The target is the DNA-binding transcriptional repressor LldR from Hyphomicrobiales.

Target sequence: MLIEGEMAYLAAERWAPDDMARLETALANMSREEDELGTVDEDLAFRAAIVAASHNKMGIAVYASKMPSIRIGMNMQRGVYKLLPKSRKPQGLKEHRAILDLIRDRKAAEVRDAIYNHISYFHSDLRRYG

Starting antibody Fv, with VH and VL each numbered sequentially: VH: EVQLVESGGGLVQPGGSLRLSCAASGYRIRNVQSHWVRQAPGKGLEWVGMIDPFESTTRFNPNFKDRFTISADTSKNTAYLQMNSLRAEDTAVYYCATAFPSSKLFRYWGQGTLVTVSS VL: DIQMTQSPSSLSASVGDRVTITCKSSQSLYSSSSRLNYLAWYQQKPGKAPKLLIYWANYLQSGVPSRFSGSGSGTDFTLTISSLQPEDFATYYCQQGYDTPWTFGQGTKVEIK

A model of the two together, with the target as the first chain:
Amino acid sequence: MLIEGEMAYLAAERWAPDDMARLETALANMSREEDELGTVDEDLAFRAAIVAASHNKMGIAVYASKMPSIRIGMNMQRGVYKLLPKSRKPQGLKEHRAILDLIRDRKAAEVRDAIYNHISYFHSDLRRYG
Amino acid sequence: EVQLVESGGGLVQPGGSLRLSCAASGYRIRNVQSHWVRQAPGKGLEWVGMIDPFESTTRFNPNFKDRFTISADTSKNTAYLQMNSLRAEDTAVYYCATAFPSSKLFRYWGQGTLVTVSS
Amino acid sequence: DIQMTQSPSSLSASVGDRVTITCKSSQSLYSSSSRLNYLAWYQQKPGKAPKLLIYWANYLQSGVPSRFSGSGSGTDFTLTISSLQPEDFATYYCQQGYDTPWTFGQGTKVEIK
Repeated sequence: MLIEGEMAYLAAERWAPDDMARLETALANMSREEDELGTVDEDLAFRAAIVAASHNKMGIAVYASKMPSIRIGMNMQRGVYKLLPKSRKPQGLKEHRAILDLIRDRKAAEVRDAIYNHISYFHSDLRRYG
Repeated sequence: EVQLVESGGGLVQPGGSLRLSCAASGYRIRNVQSHWVRQAPGKGLEWVGMIDPFESTTRFNPNFKDRFTISADTSKNTAYLQMNSLRAEDTAVYYCATAFPSSKLFRYWGQGTLVTVSS
Repeated sequence: DIQMTQSPSSLSASVGDRVTITCKSSQSLYSSSSRLNYLAWYQQKPGKAPKLLIYWANYLQSGVPSRFSGSGSGTDFTLTISSLQPEDFATYYCQQGYDTPWTFGQGTKVEIK
């Protein structure tokens, strides 16, 4: 989603130590196996930590207002992924570690691009249901 | 709540072997690095090594001359330190500790398990 | 390997004293990409595991009293306790996370005078 990419850009520019600690905690808490269900809340916590690290009050407020819709979309995405061949399922933990490293190193443009590329699989698979 | 619990310490004779366990709860060891740090009686802290299960990498302090290996069982959320060819100077409290690749510090520590190597 | 040298090895102080411990690394701990110094300070009491006090040279860990502070950059770092309390009598360690093997200073024991 476009807002998440821009929030990650700002997070890379603006993060403070408490933000990085929250990002690390969110990553460490993710349960991730190829076929494991129920990672919506953990993934959402990581995305919310990025948005909070942007320190953009309007972006944070907009993200919060969209939280119910984002949760629904993530649940639908996981339903679609159960139907996909194993080779086409996303590698979310690897992508999240890469995103966190880009934010830590203040690679603002690169993390925005990584978020936009990450989003592409979300749209192509969910279009059939939504 | 994060907890790390070491086990497997005890008395062993020189040349013997022990395997230490570090059972983690409150986070997934697959997502971070598990480290071993030891402290001989009355001495300072010494880094032993680490495993990163996500990247499938290990690193060791060269002082142990390949006598130690580190492994992890992510399904049990447990890291292991295998110690072989033990010597008296390996007598120490062995801690497991968690490090995040991004922050490069030991945020969570267990309470330690004592290994005594004596004849 | 990056060597870490703490000074002093021990000190005696009274409650209320200002205490300063230094840590010197054999190489710079500063990363230009993250703009951080990868230096942490730990407190250890007898029979207990170390406890993180300060990370990235000068950032206070959550729940640690504000009388603890860290300063320094590159190769020279300082831990300061502005007004020593009875619970602060312990051994303090610095640790570098810049490059493996990660290494610790030899420790500084703070004792009651």

Every structure here, and every gain, loss or lack of change in binding, is a computational estimate rather than a measurement.

The first design combines VH F54G, E55K and R107E. VH F54 rests against target L93, K94 and R97, while VH E55 and R107 form salt bridges with target R97 and E24, respectively. The combination is predicted to weaken binding. No reliable pose emerges. Both charge reversals would turn attraction into repulsion, a plausible cause, but the three mutations cannot be judged separately here.

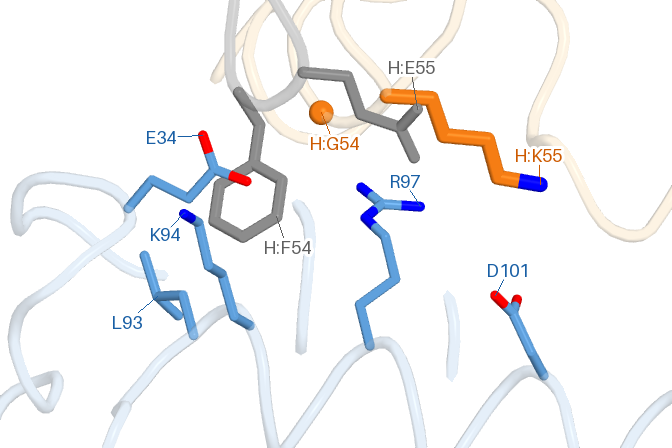
VH F54G and E55K near target L93, K94 and R97, with old side chains gray, new ones orange and target residues blue. Each close-up shows one of several predicted models, with close polar atoms joined by dashes; the text follows the consensus of the predictions, so the two can differ.

VH D52I replaces an aspartate that also pairs with target R97. This design is expected to be a weaker binder, and its placement is uncertain. Isoleucine offers neither charge nor side-chain hydrogen bonds, so the arginine probably loses an important partner.

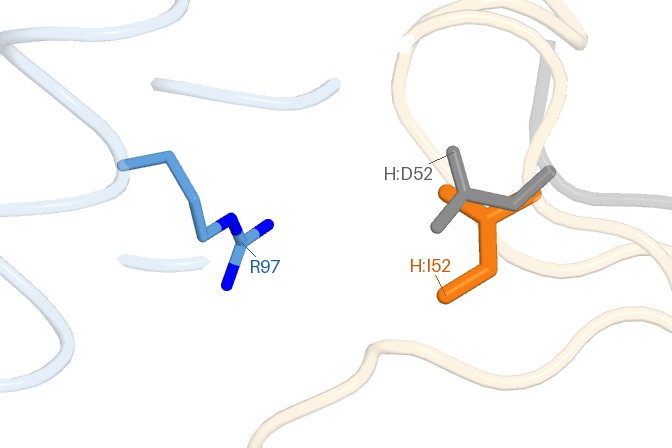
VH D52I beside target R97.

VL S33P alters a CDR-L1 serine lying against target D105. Predicted binding is essentially unchanged. Proline keeps the contact, suggesting that the hydroxyl matters little. Neutral mutations like this one are not carried forward.

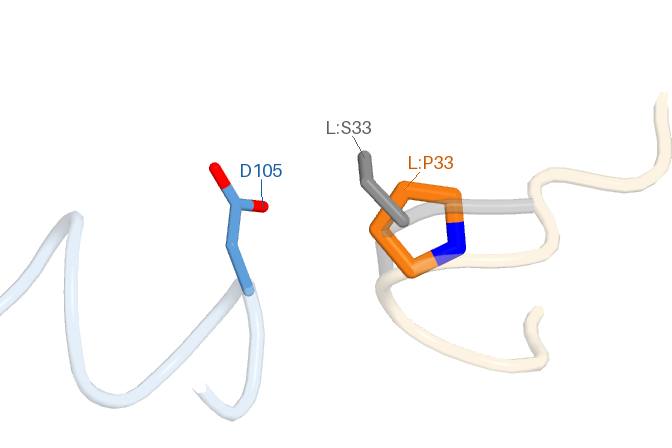
VL S33P beside target D105.

One position along, VL S34G removes a side chain from a residue touching target R104. The modelled interface holds steady. Glycine only grazes target R104, D105 and R106, so the serine's packing seems dispensable.

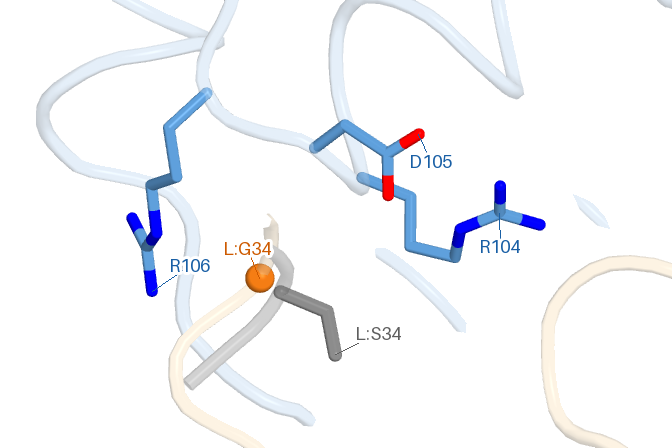
VL S34G with target R104, D105 and R106.

In CDR-H3, VH R107Y is paired with Y108H. The arginine bridges to target E24, whereas the tyrosine has no lasting contact. The pair is predicted to destabilize the complex. The new residues cannot be placed with confidence. Loss of the salt bridge is the simplest explanation, though the histidine may contribute.

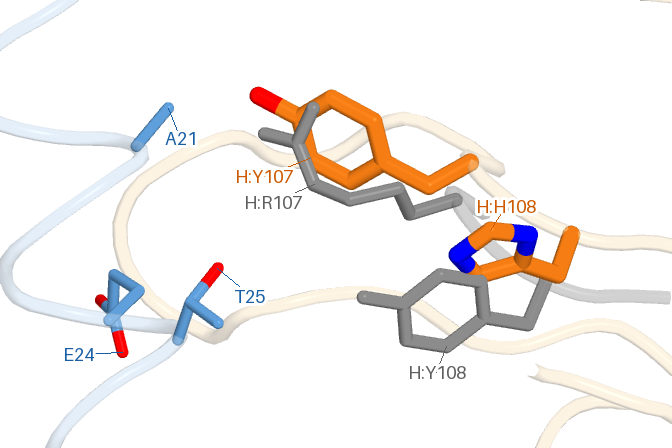
VH R107Y and Y108H near target A21, E24 and T25.

VH F54K exchanges the ring against target L93, K94 and R97 for a flexible, charged chain. Binding is expected to stay about the same. Lysine reaches the same residues, its long carbon stem perhaps standing in for the ring. Elsewhere, VL R35 no longer sits near the like charge of target R106, with no evident net benefit.

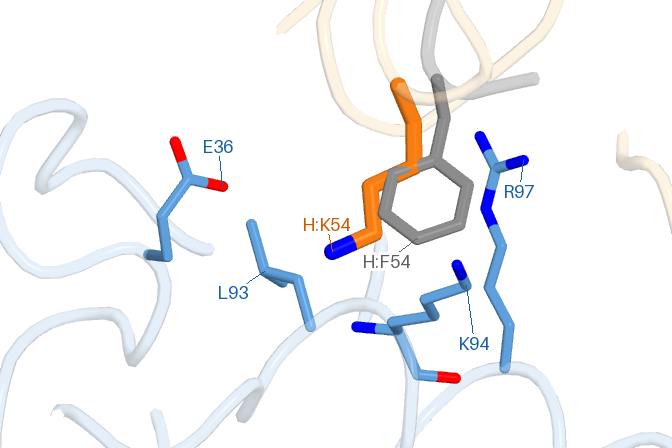
VH F54K among target L93, K94 and R97.

VL Y59R changes a CDR-L2 tyrosine that leans on target P17. The design is predicted to bind about as well as the starting antibody. The arginine's position is unresolved, so contacts cannot explain this tolerance.

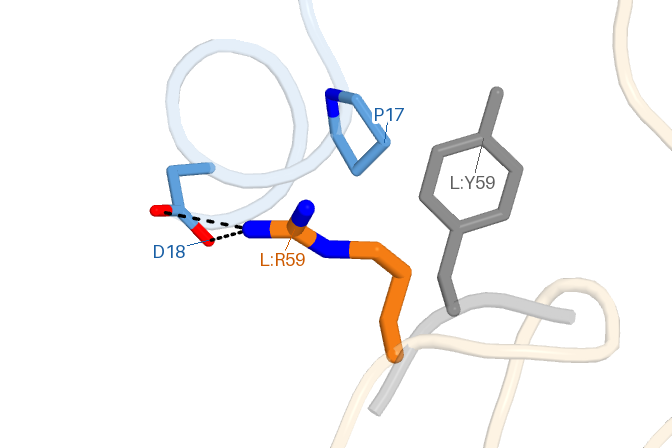
VL Y59R near target P17 and D18.

The next design joins VH F100M with VL W56K and Y59I. VH F100 lies against target E24 and A28, VL W56 covers target W15, P17 and M20, and VL Y59 also meets that proline. The modelled interface deteriorates, leaving no dependable pose. Removing three aromatic side chains and bringing a charge to a nonpolar patch probably spoils the packing, although no single mutation can be blamed.

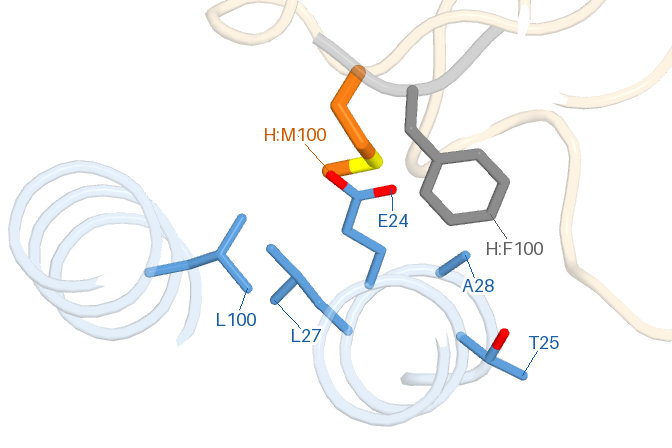
VH F100M with target E24, L27, A28 and L100.

VH G26A and F100Y alter a glycine that brushes target N29 and the ring over target E24 and A28. The predicted stability of the complex hardly moves. Both new residues keep the old contacts, suggesting room for the added methyl and hydroxyl groups but little use for them.

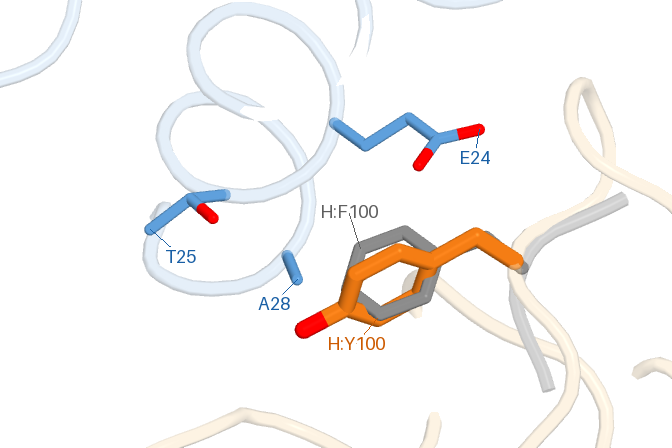
VH F100Y near target E24, T25 and A28.

VH R28Y, S102G and R107A come together. VH R28 makes a backbone hydrogen bond with target A28 and touches target S31, while VH S102 and R107 engage target E24 through a hydrogen bond and a salt bridge. A weaker binder is expected, with no well-defined pose. A likely reason is that the target glutamate loses partners for its charged group. The starting antibody remains the best design so far.

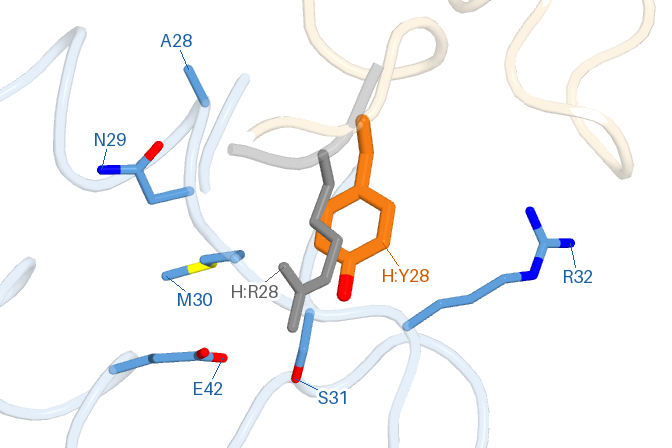
VH R28Y alongside target A28 through R32.

Another design combines VH R30I and S102T with VL Y59H. VH R30 hydrogen bonds to the backbone of target R32 and lies against target R32 and E33. VH S102 hydrogen bonds to target E24, and VL Y59 touches target P17. Together, the mutations are predicted to strengthen binding, and all three enter the best design so far.

Threonine keeps the hydrogen bond and adds packing with target M20, E24, L100 and R104. Isoleucine retains only the packing against target R32, and histidine stays on target P17. VL S34 gains a backbone hydrogen bond to target R106, while VH R28 and VL Y55 lose touch with target S31 and P17, respectively. Threonine's extra methyl group may fill space beside the glutamate, but its contribution is not isolated.

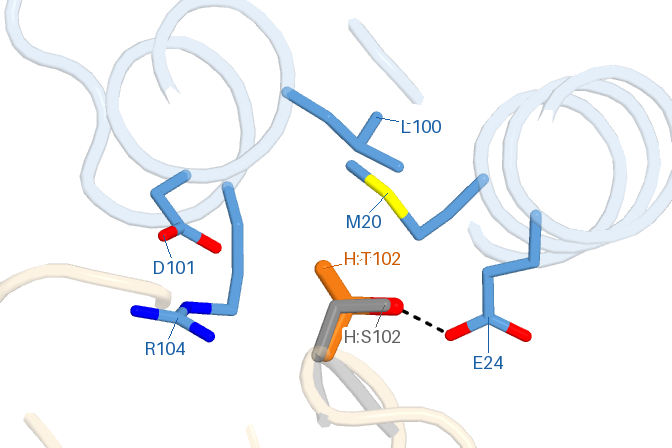
VH S102T among target M20, E24, L100, D101 and R104.

On this background, VH R28H changes the residue whose backbone bonds to that of target A28. The mutation is predicted to destabilize the complex, and the histidine has no trustworthy position. Histidine could in principle make the same backbone bond, so that contact does not explain the loss.

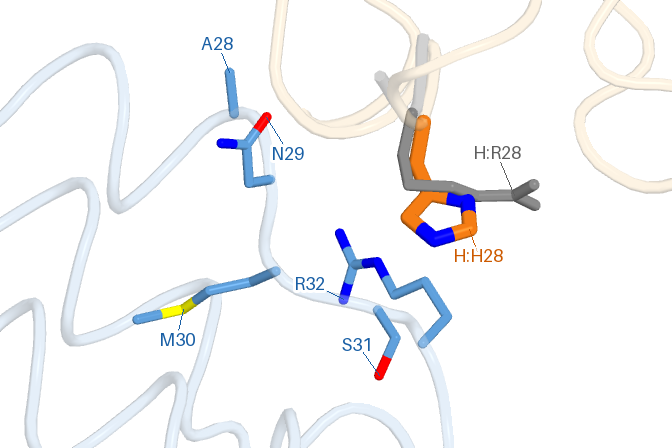
VH R28H, laid onto the earlier design's pose, alongside target A28 through R32.

VH F54G, now as a single mutation, removes the ring that meets target L93, K94 and R97. The modelled interface improves greatly, making this the best design so far. Glycine scarcely reaches target L93 and R97, but VH I30 and N31 gain backbone hydrogen bonds to that arginine. VL Y55 returns to target P17, while VH T102 loses its contact with target M20 and VL S34 its bond to target R106.

Removing bulk may let target R97 settle against CDR-H1, which the long lysine would not have allowed, though lysine was tested on a different background. The first design also contained this glycine: a combination can conceal a mutation that helps in another setting.

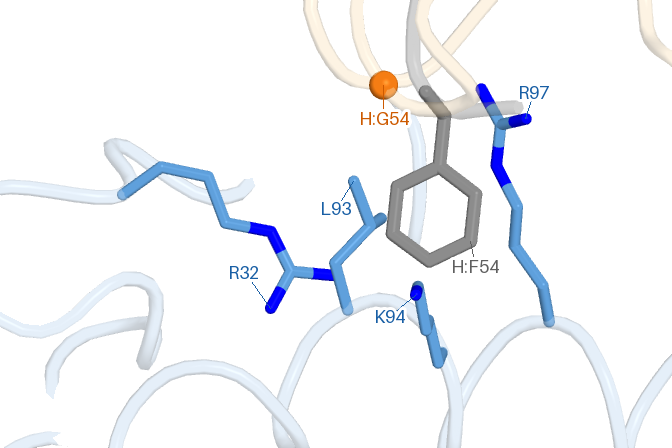
VH F54G with target R32, L93, K94 and R97.

VH G26P and K104R follow. The glycine lightly touches target N29, and the lysine sits near the like charge of target R104. This design is expected to be a stronger binder, and both mutations are kept. Proline still only skims the target, the positive charges remain close, and backbone hydrogen bonds from VH I30 to target R97 and from VH P101 to target R104 disappear. These contacts do not account for the gain, though proline might help by stiffening CDR-H1.

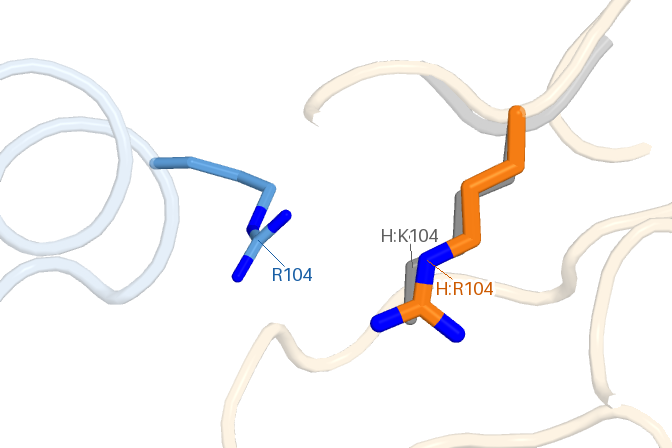
VH K104R beside target R104.

VH P101E replaces a CDR-H3 proline in faint contact with target R97 and R104. The mutation is predicted to stabilize the complex and is retained. Glutamate restores a backbone hydrogen bond to target R104, and VH T102 now also touches target D101. A more adaptable backbone, or negative charge near the target's arginines, may be responsible, although no new salt bridge appears.

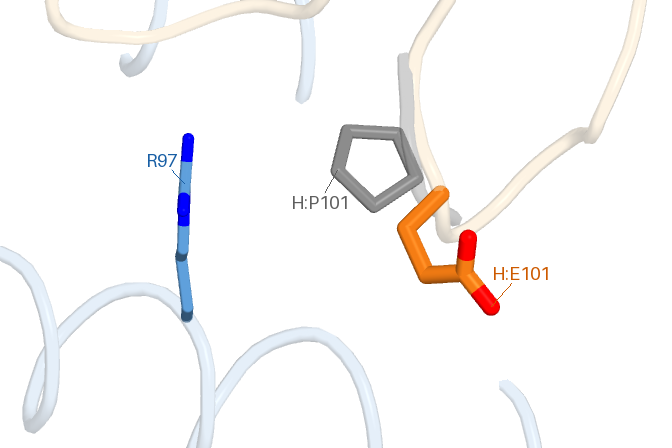
VH P101E near target R97.

This last design is the best overall and is expected to be a far stronger binder than the starting antibody. It carries VH G26P, R30I, F54G, P101E, S102T and K104R, together with VL Y59H.

Final sequence: VH: EVQLVESGGGLVQPGGSLRLSCAASPYRIINVQSHWVRQAPGKGLEWVGMIDPGESTTRFNPNFKDRFTISADTSKNTAYLQMNSLRAEDTAVYYCATAFETSRLFRYWGQGTLVTVSS VL: DIQMTQSPSSLSASVGDRVTITCKSSQSLYSSSSRLNYLAWYQQKPGKAPKLLIYWANHLQSGVPSRFSGSGSGTDFTLTISSLQPEDFATYYCQQGYDTPWTFGQGTKVEIK

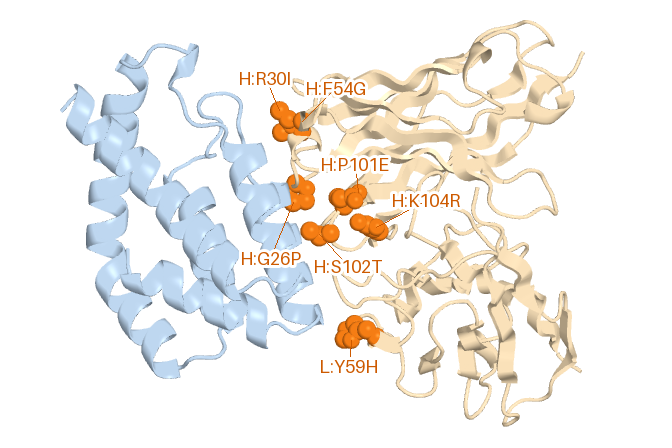
The whole final complex, with the target pale blue, the binder pale orange and side chains that differ from the start as orange spheres.

For this target, the predictions favor complementary partners for E24 and R97. Target E24 is served by a positive VH R107 and small hydroxyl-bearing residues at VH 102 and 103, with threonine at 102 also providing packing. Target R97 is served by acidic VH D52 and E55, and apparently by the room that glycine leaves at VH 54. Glutamate is preferred to proline at VH 101, near target R104.

Around these sites, the favored designs keep VH R28 and N31 bonded to the target backbone around A28, an aromatic ring at VH 100, and VL W56 over target W15, P17 and M20. VL 33, 34 and 59 appear more permissive. The predictions argue against isoleucine at VH 52, histidine at VH 28 and bulk at VH 54. With less certainty, because the evidence comes from combined mutations, they also discourage removing or reversing the charge at VH 107, reversing it at VH 55, and stripping the rings from VH 100 and VL 56 together.